Q: The target is acyl-CoA thioesterase from a Planctomycetota bacterium: MTEGEVRTRVRYSETDQMGIVYHANYFLYFEMGRTEYMRSRGHAYSDLERQGMYLAVVEATCRHKASARYDDVVIIRTRVEGITKATVKFYYRVFKEEGEGEVLLAEGTTTLACVTAEGRPRRLPREVADALAT

The starting nanobody, numbered sequentially, is: QVQLQESGGGLVQAGGSLRLSCAASGNISSILLMGWYRQAPGKEREFVASILSTLATAYADSVKGRFTISRDNAKNTVYLQMNSLKPEDTAVYYCAVFQRLSPTPGFIFAYWGQGTQVTVSS

The two are predicted to dock like this:
């Protein structure tokens, strides 16, 4: 499974009064990772939604290991952990750069269900599922 | 974050009726739909009914004509009126809210209630 990578710098608005990234903001980092993962494989979310296909997070996990602070460089690594007819599960690891190395900040998963605008489950299009599996 | 509180489940004889309620609270902005899903033992969770922010409704074929979804916007509450109940309607019924958490496509989050048991005896 190929792993995607996104880099971003922690902004002050992402931190609490102690300068530490709020735990809830890790789900935004996960979103950045999976969005770029899908775009790099030819399937931007905006294009899917224009075709009437929606991906909704139906389950999510996040395990926090260490803290990040304002101005840290955060690295989000994303891979597909599993695909069913109607769902895709992503696995994430979020690191910060520190010297010549990296420190693991968090890891987690999201399971996204493919649904219609009405919330009915539907199949992932075959070409989308094939692109995510490579 | 959205909190969902379900009520109205129970035991009923075939042919009977129940009304389920689900109240949404917390950060309830940008809700795309509210809906009901159900899961019988050993089966996958299945769609029952939804009501969009536009008030358009959708139903699973198996419940169409027997179930009615409605919404009280003042209370942020969705209802499922279930009539002519059959033993095959026995399941845990889950309320769901789909919410767009960011203007960015691809950031839709589903929130789920804890579920309420509906048991239809023959």
């Amino acid at each position: 499974m190929t792993e995607g990578e996104v880099r971003t710098r922690v902004r002050y608005s992402e931190t609490d009064q102690m300068g530490i990234v709020y735990h809830a903001n890790y789900f935004l980092y996960f979103e950045m990772g999976r969005t770029e993962y899908m775009r790099s494989r030819g399937h931007a979310y905006s294009d899917l939604e224009r075709q009437g296909m929606y991906l909704a997070v139906v389950e999510a996990t996040c395990r926090h290991k260490a803290s990040a602070r304002y101005d840290d460089v955060v690295i989000i690594r994303t891979r597909v952990e599993g695909i069913t007819k109607a769902t895709v599960k992503f696995y994430y690891r979020v690191f910060k750069e520190e010297g010549e190395g990296e420190v693991l900040l968090a890891e987690g998963t999201t399971t996204l269900a493919c649904v219609t605008a009405e919330g009915r489950p539907r199949r992932l299009p075959r070409e989308v599922a094939d692109a995510l599996a490579t | 974050q959205v909190q969902l509180q379900e009520s109205g489940g129970g035991l009923v004889q075939a042919g009977g009726s129940l009304r389920l309620s689900c109240a949404a609270s917390g950060n309830i902005s940008s809700i795309l739909l509210m809906g009901w899903y159900r899961q019988a033992p050993g089966k996958e969770r299945e769609f029952v009914a939804s009501i969009l922010s536009t008030l358009a409704t959708a139903y699973a074929d198996s419940v169409k004509g027997r179930f009615t979804i409605s919404r009280d916007n003042a209370k942020n509450t969705v209802y499922l009126q279930m009539n002519s109940l059959k033993p095959e309607d026995t399941a845990v019924y889950y309320c769901a809210v789909f919410q767009r958490l960011s203007p960015t496509p691809g950031f839709i989050f589903a929130y789920w209630g804890q579920g309420t048991q509906v048991t239809v005896s023959s």

A: All structures and binding outcomes here are computed predictions, not assay results.

Q: How does T104V/I108L/F109V in the binder's CDR3 affect recognition of the target?

A: Predicted recognition suffers. Val104 meets target Leu28 and Leu108 adds a backbone hydrogen bond to target Leu55, but Val109 only grazes target Val57, where phenylalanine packed. Binder Gly106 also loses its bond to target Arg34. These losses may outweigh the gains.

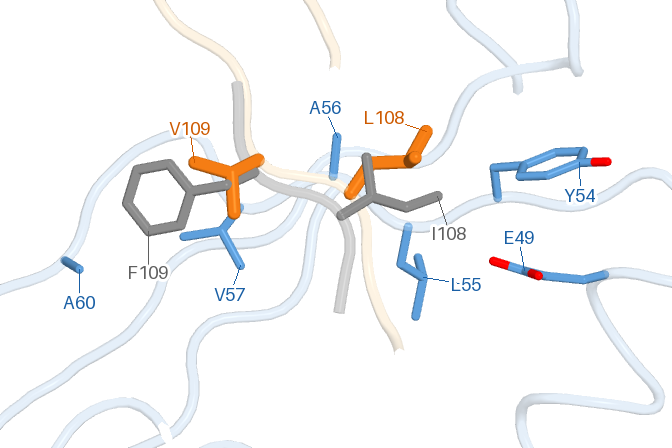
I108L/F109V near target Tyr54 to Val57, with old side chains gray, new ones orange and target residues blue. The close-ups each come from a single predicted structure, whose polar contacts are dashed; a bond that most other predictions lack is treated as absent in the text.

Q: True or false: with L33G/L52A, the binder no longer binds as well as the parent.

A: True, it is predicted to bind far less well, with no reliable pose. In CDR1, Leu33 rested against target Glu118, while CDR2's Leu52 brushed the same loop. Shrinking both probably removes support there.

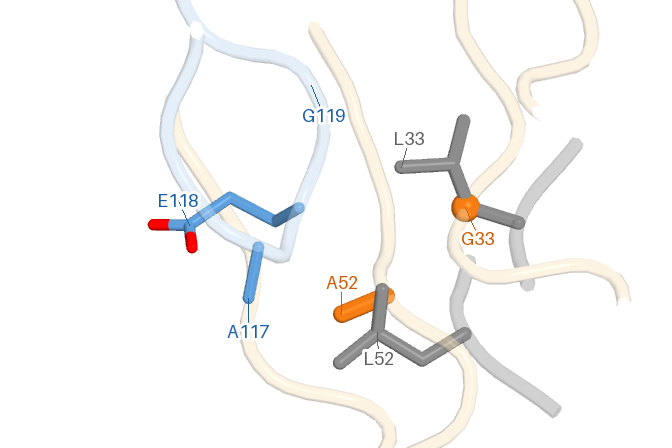
L33G/L52A near target Ala117, Glu118 and Gly119.

Q: True or false: Y59R/I108V changes binding very little.

A: False; modelled binding deteriorates. Binder position 59 keeps its backbone bond to target Arg120. The shorter Val108 still packs against target Ala56 but loses Tyr54, a possible cause.

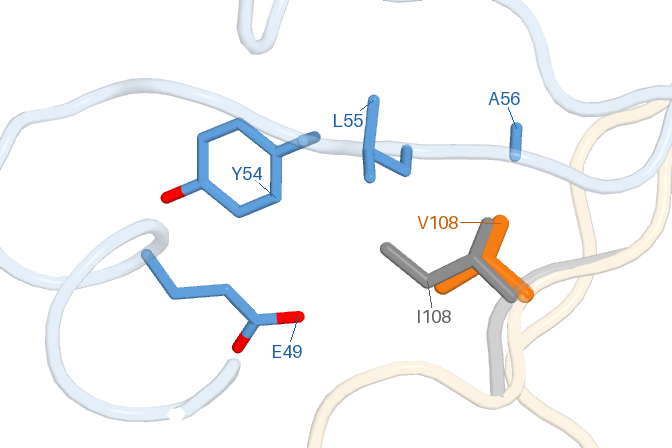
I108V near target Tyr54, Leu55 and Ala56.

Q: What does T54S/G106I/F109Y do to recognition?

A: Predicted recognition improves, and this mutant becomes the parent. Gly106 offered a backbone bond to target Arg34; Ile106 instead nestles against target Met38, Tyr45, Leu48 and Glu49 and pairs with Leu55's backbone. Tyr109 stays against target Val57 and, now carrying a hydroxyl, hydrogen-bonds to Glu31 and Arg34. Binder position 54 makes no lasting contact either way. Nonpolar burial and new bonds plausibly outweigh a lost salt bridge between binder Arg100 and target Glu49.

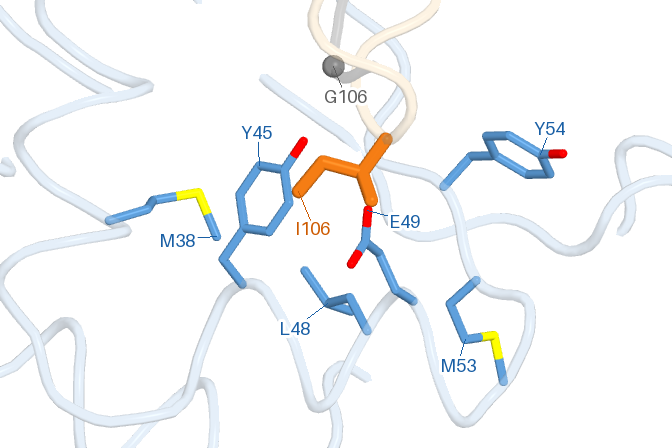
G106I among target Met38, Tyr45, Leu48 and Glu49.

Q: True or false: S50L/A58G/Y59Q binds less well than this parent.

A: True, far less well by prediction, and its placement is uncertain. In CDR2, Ser50 bonded to target Glu118's backbone, Ala58 lay against that residue, and Tyr59's backbone bonded to target Arg120. Losing serine's small polar side chain may disrupt this fit.

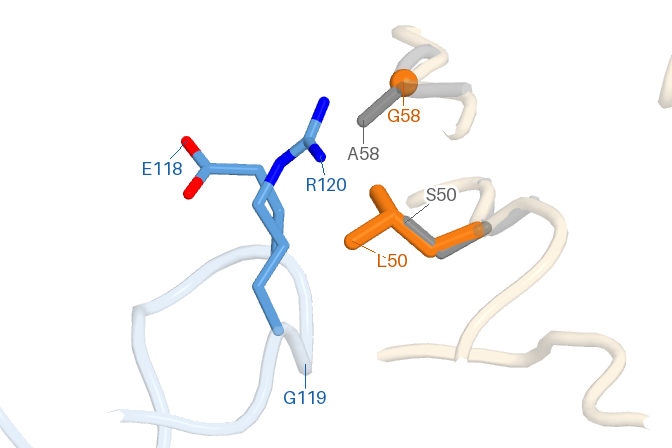
S50L/A58G overlaid on the parent's pose, near target Glu118 to Arg120.

Q: True or false: A58L/I106V/F107H makes little difference.

A: False; computed binding deteriorates sharply, with no dependable pose. Binder Phe107 occupied a pocket of target Glu31, Arg34, Thr35, Met38, Leu55 and Leu112. Polar histidine may suit it poorly, valine shortens the neighbouring anchor, and Leu58 could crowd target Glu118.

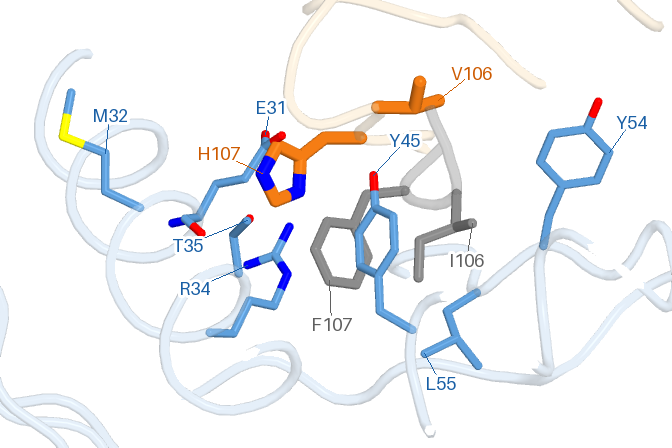
I106V/F107H overlaid on the parent's pose, near target Arg34, Thr35, Tyr45 and Leu55.

Q: Could you explain the effect of R100N/I108Y/A110G?

A: Predicted recognition suffers greatly, and no convincing complex emerges. Binder Arg100 only skimmed target Tyr54, but Ile108 and Ala110 paired with the target strand at Leu55 and Val57. A bulky tyrosine and a flexible glycine might unsettle that pairing.

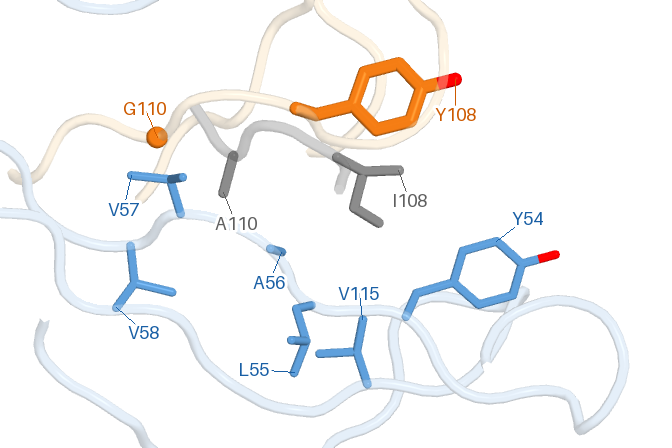
I108Y/A110G along target Tyr54 to Val58.

Q: True or false: L52R/I106P/A110L falls short of the parent.

A: True, by a wide predicted margin. Binder positions 52 and 110 keep their contacts, but Pro106 retains only target Tyr45. Proline lacks an amide hydrogen, and the backbone bond to target Leu55 disappears, which likely contributes.

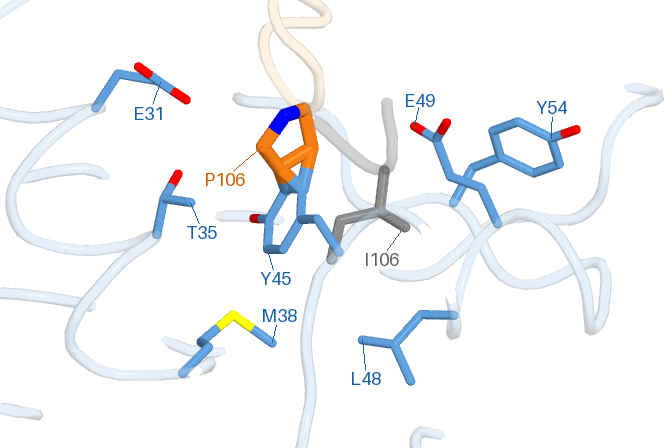
I106P near target Met38, Tyr45 and Leu48.

Q: True or false: S102D/F107Y/Y109D leaves binding much as it is.

A: False; expected binding drops steeply, leaving no trustworthy pose. Binder Ser102 and Tyr109 both hydrogen-bonded to target Glu31, which aspartates could repel. Tyr107 also brings a hydroxyl to a partly nonpolar pocket.

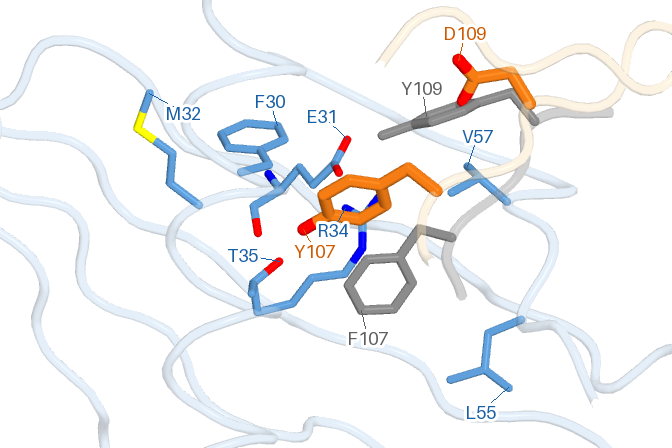
F107Y/Y109D overlaid on the parent's pose, near target Glu31, Arg34 and Val57.

Q: How does recognition respond to L33Y/F107W?

A: It suffers badly in the prediction. Trp107 keeps the pocket contacts and adds a hydrogen bond to target Thr35, but Tyr33 shifts from target Glu118 to Gly119. Binder Ala58, Phe98 and Ile106 lose target Glu118, Val115 and Met38, respectively, so the larger rings may displace their neighbours.

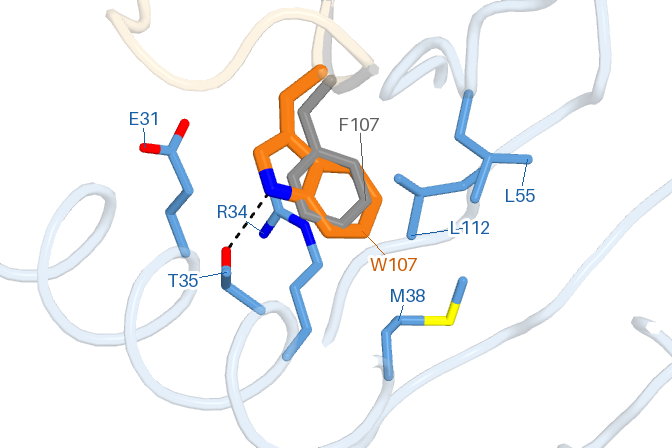
F107W among target Arg34, Thr35, Met38 and Leu112.

Q: True or false: L52F/F98Y weakens binding.

A: True, modelled binding is far weaker. Phe52 packs more fully against target Ala117 and Glu118, while CDR3's Tyr98 trades target Val115 for Ala56. These modest changes don't explain so large a drop.

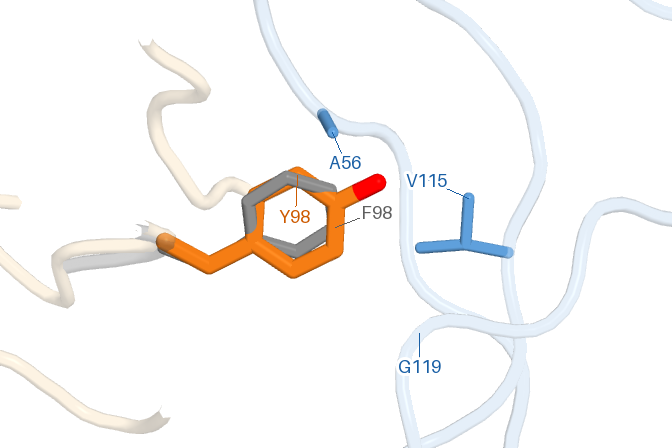
F98Y near target Ala56, Val115 and Gly119.

Q: True or false: L52I/S102P/I106E hardly alters binding.

A: False; predicted binding is far worse, and the binder cannot be placed reliably. Glu106 would bring charge to a largely nonpolar patch beside target Glu49, and Pro102 cannot reproduce serine's bond to target Glu31.

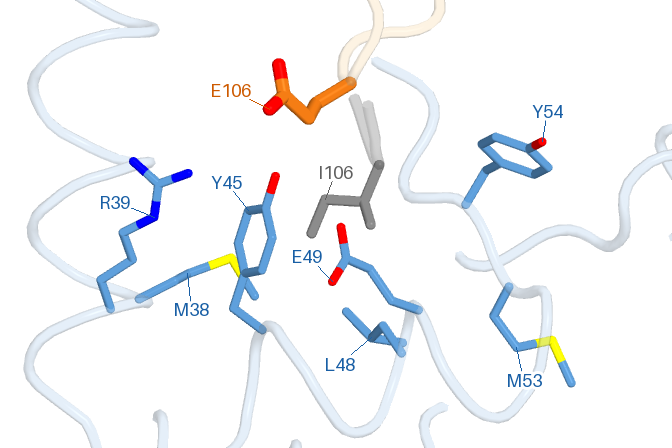
I106E overlaid on the parent's pose, near target Met38, Leu48 and Glu49.

Q: I wonder how L32F/I108L affects recognition.

A: Computed recognition improves, making this the parent. In CDR1, Leu32 had no stable contact, whereas Phe32 reaches target Tyr54 and Ala117. Leu108 preserves isoleucine's strand contacts, and binder Phe98 regains target Ala56. The ring's reach is a plausible reason, though the swaps come together.

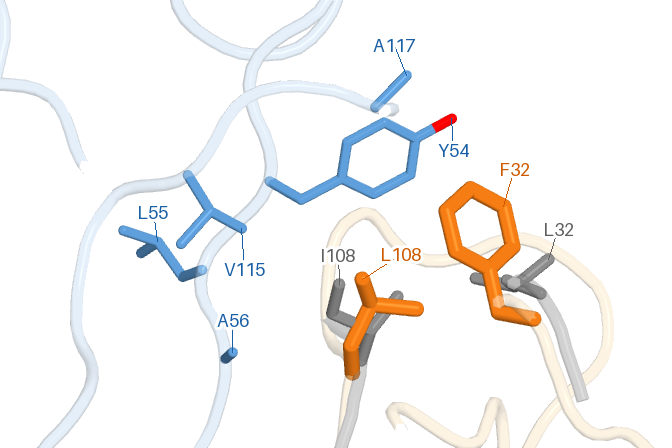
L32F/I108L near target Tyr54, Ala56 and Ala117.

Q: True or false: L33F/L101Y/F107Y no longer matches the parent.

A: True, it is expected to bind much less well. Phe33 spreads across target Ala117 to Gly119, and binder Tyr101 remains peripheral. Tyr107 hydrogen-bonds to target Thr35 but loses packing there and at Met38, while binder Lys64 approaches the like-charged target Arg120. Both effects could hurt.

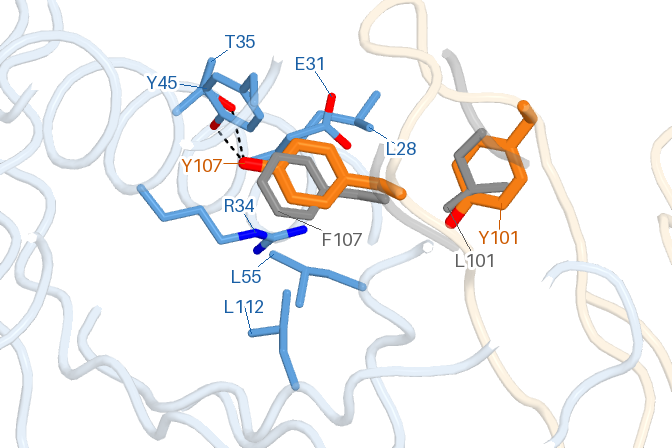
L101Y/F107Y near target Leu28, Thr35 and Leu55.

Q: True or false: F98N/R100S/F107S has little effect.

A: False; modelled binding deteriorates severely, with no clear pose. Binder Phe98 covered target Ala56 and Val115, and Phe107 filled the pocket. Small polar replacements presumably leave those surfaces uncovered.

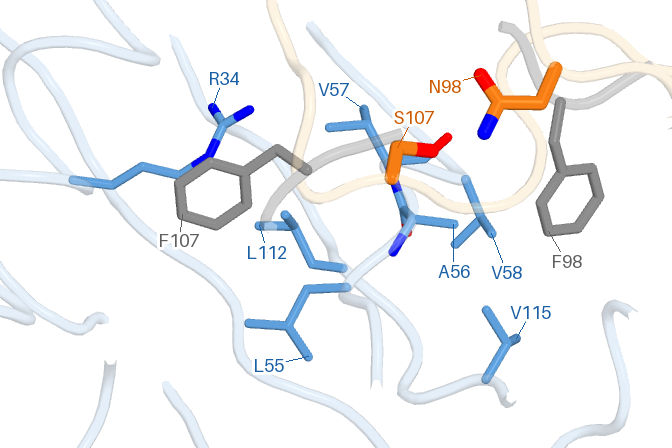
F98N/F107S overlaid on the parent's pose, near target Leu55, Ala56, Leu112 and Val115.

Q: What happens to recognition with F32I/S102N/L108F?

A: It is predicted to suffer. Asn102 bonds to target Glu31 and Phe108 adds target Val115, but Ile32 loses target Tyr54 and Ala117. That fits a useful role for the binder's ring at 32.

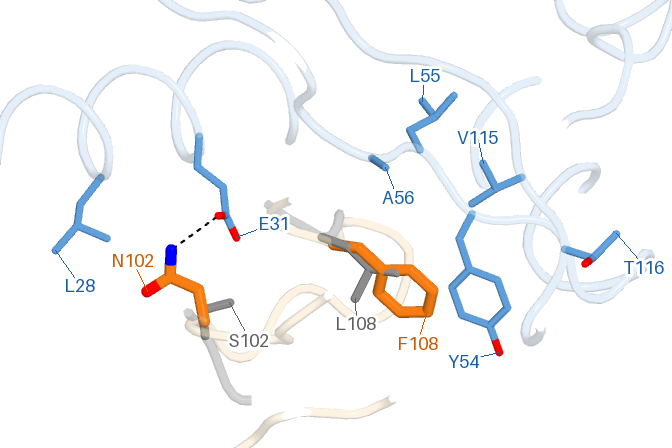
S102N/L108F near target Glu31, Tyr54 and Val115.

Q: True or false: A56S/P105S binds less well than the parent.

A: False; predicted binding is about equal, so the parent stays. Binder position 56 still has no steady partner. Pro105 grazed target Tyr45, whereas Ser105 bonds to target Glu31, perhaps merely replacing bonds to water.

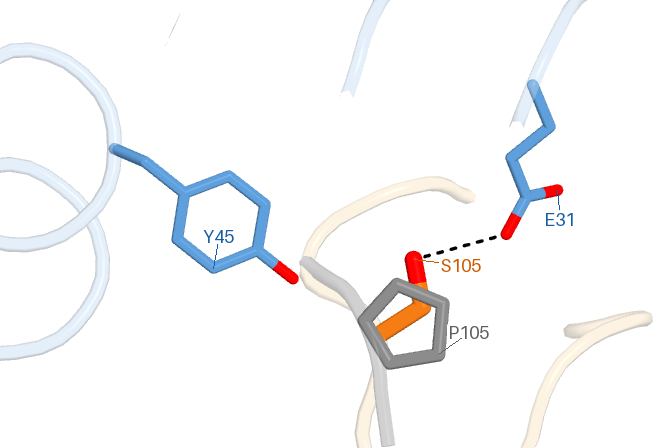
P105S near target Glu31 and Tyr45.

Q: True or false: F32L/Y109I changes binding very little.

A: False; computed binding deteriorates. Leu32 loses target Tyr54 and scarcely reaches Ala117. Ile109 gives up the hydrogen bonds to target Glu31 and Arg34 and most contact with Val57. Either swap could be responsible.

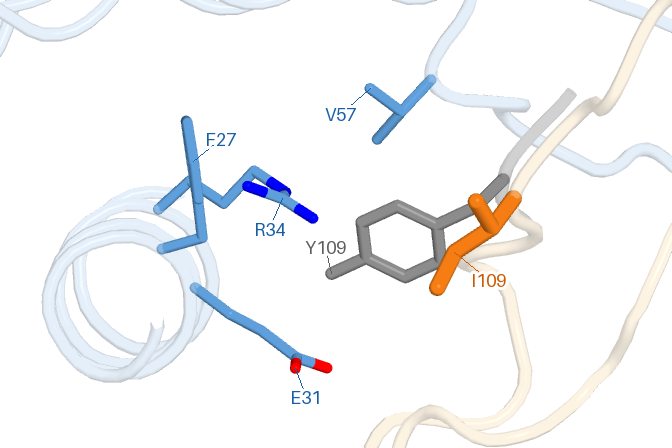
Y109I near target Glu31, Arg34 and Val57.

Q: Which design comes out best?

A: The one carrying L32F/T54S/G106I/I108L/F109Y, predicted to bind far better than the start, with a confidently modelled interface: QVQLQESGGGLVQAGGSLRLSCAASGNISSIFLMGWYRQAPGKEREFVASILSSLATAYADSVKGRFTISRDNAKNTVYLQMNSLKPEDTAVYYCAVFQRLSPTPIFLYAYWGQGTQVTVSS

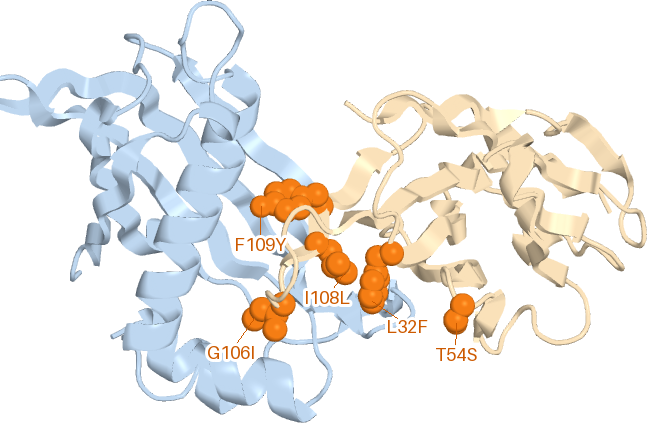
The final complex, with the target pale blue, the binder pale orange and the swapped side chains as orange spheres.

Q: What does this target want from a binder?

A: The predictions favor a CDR3 whose backbone pairs with target Leu55 and Val57. Along it, they favor isoleucine at 106 against the nonpolar helical patch, phenylalanine at 107 in the pocket, leucine or isoleucine at 108, tyrosine at 109 for target Glu31 and Arg34, and alanine at 110. Binder Phe32 and Phe98 add aromatic packing nearby, while its Leu33, Tyr37, Phe47, Ser50, Ala58 and Tyr59 hold the target loop and strand from Glu118 to Arg120.

Since every mutant combines swaps, single-position preferences remain inferences. Still, the predictions disfavor proline or negative charge at binder position 106, acids facing target Glu31, and replacing binder Leu33, Phe98 or Phe107, even when the replacement adds a hydrogen bond.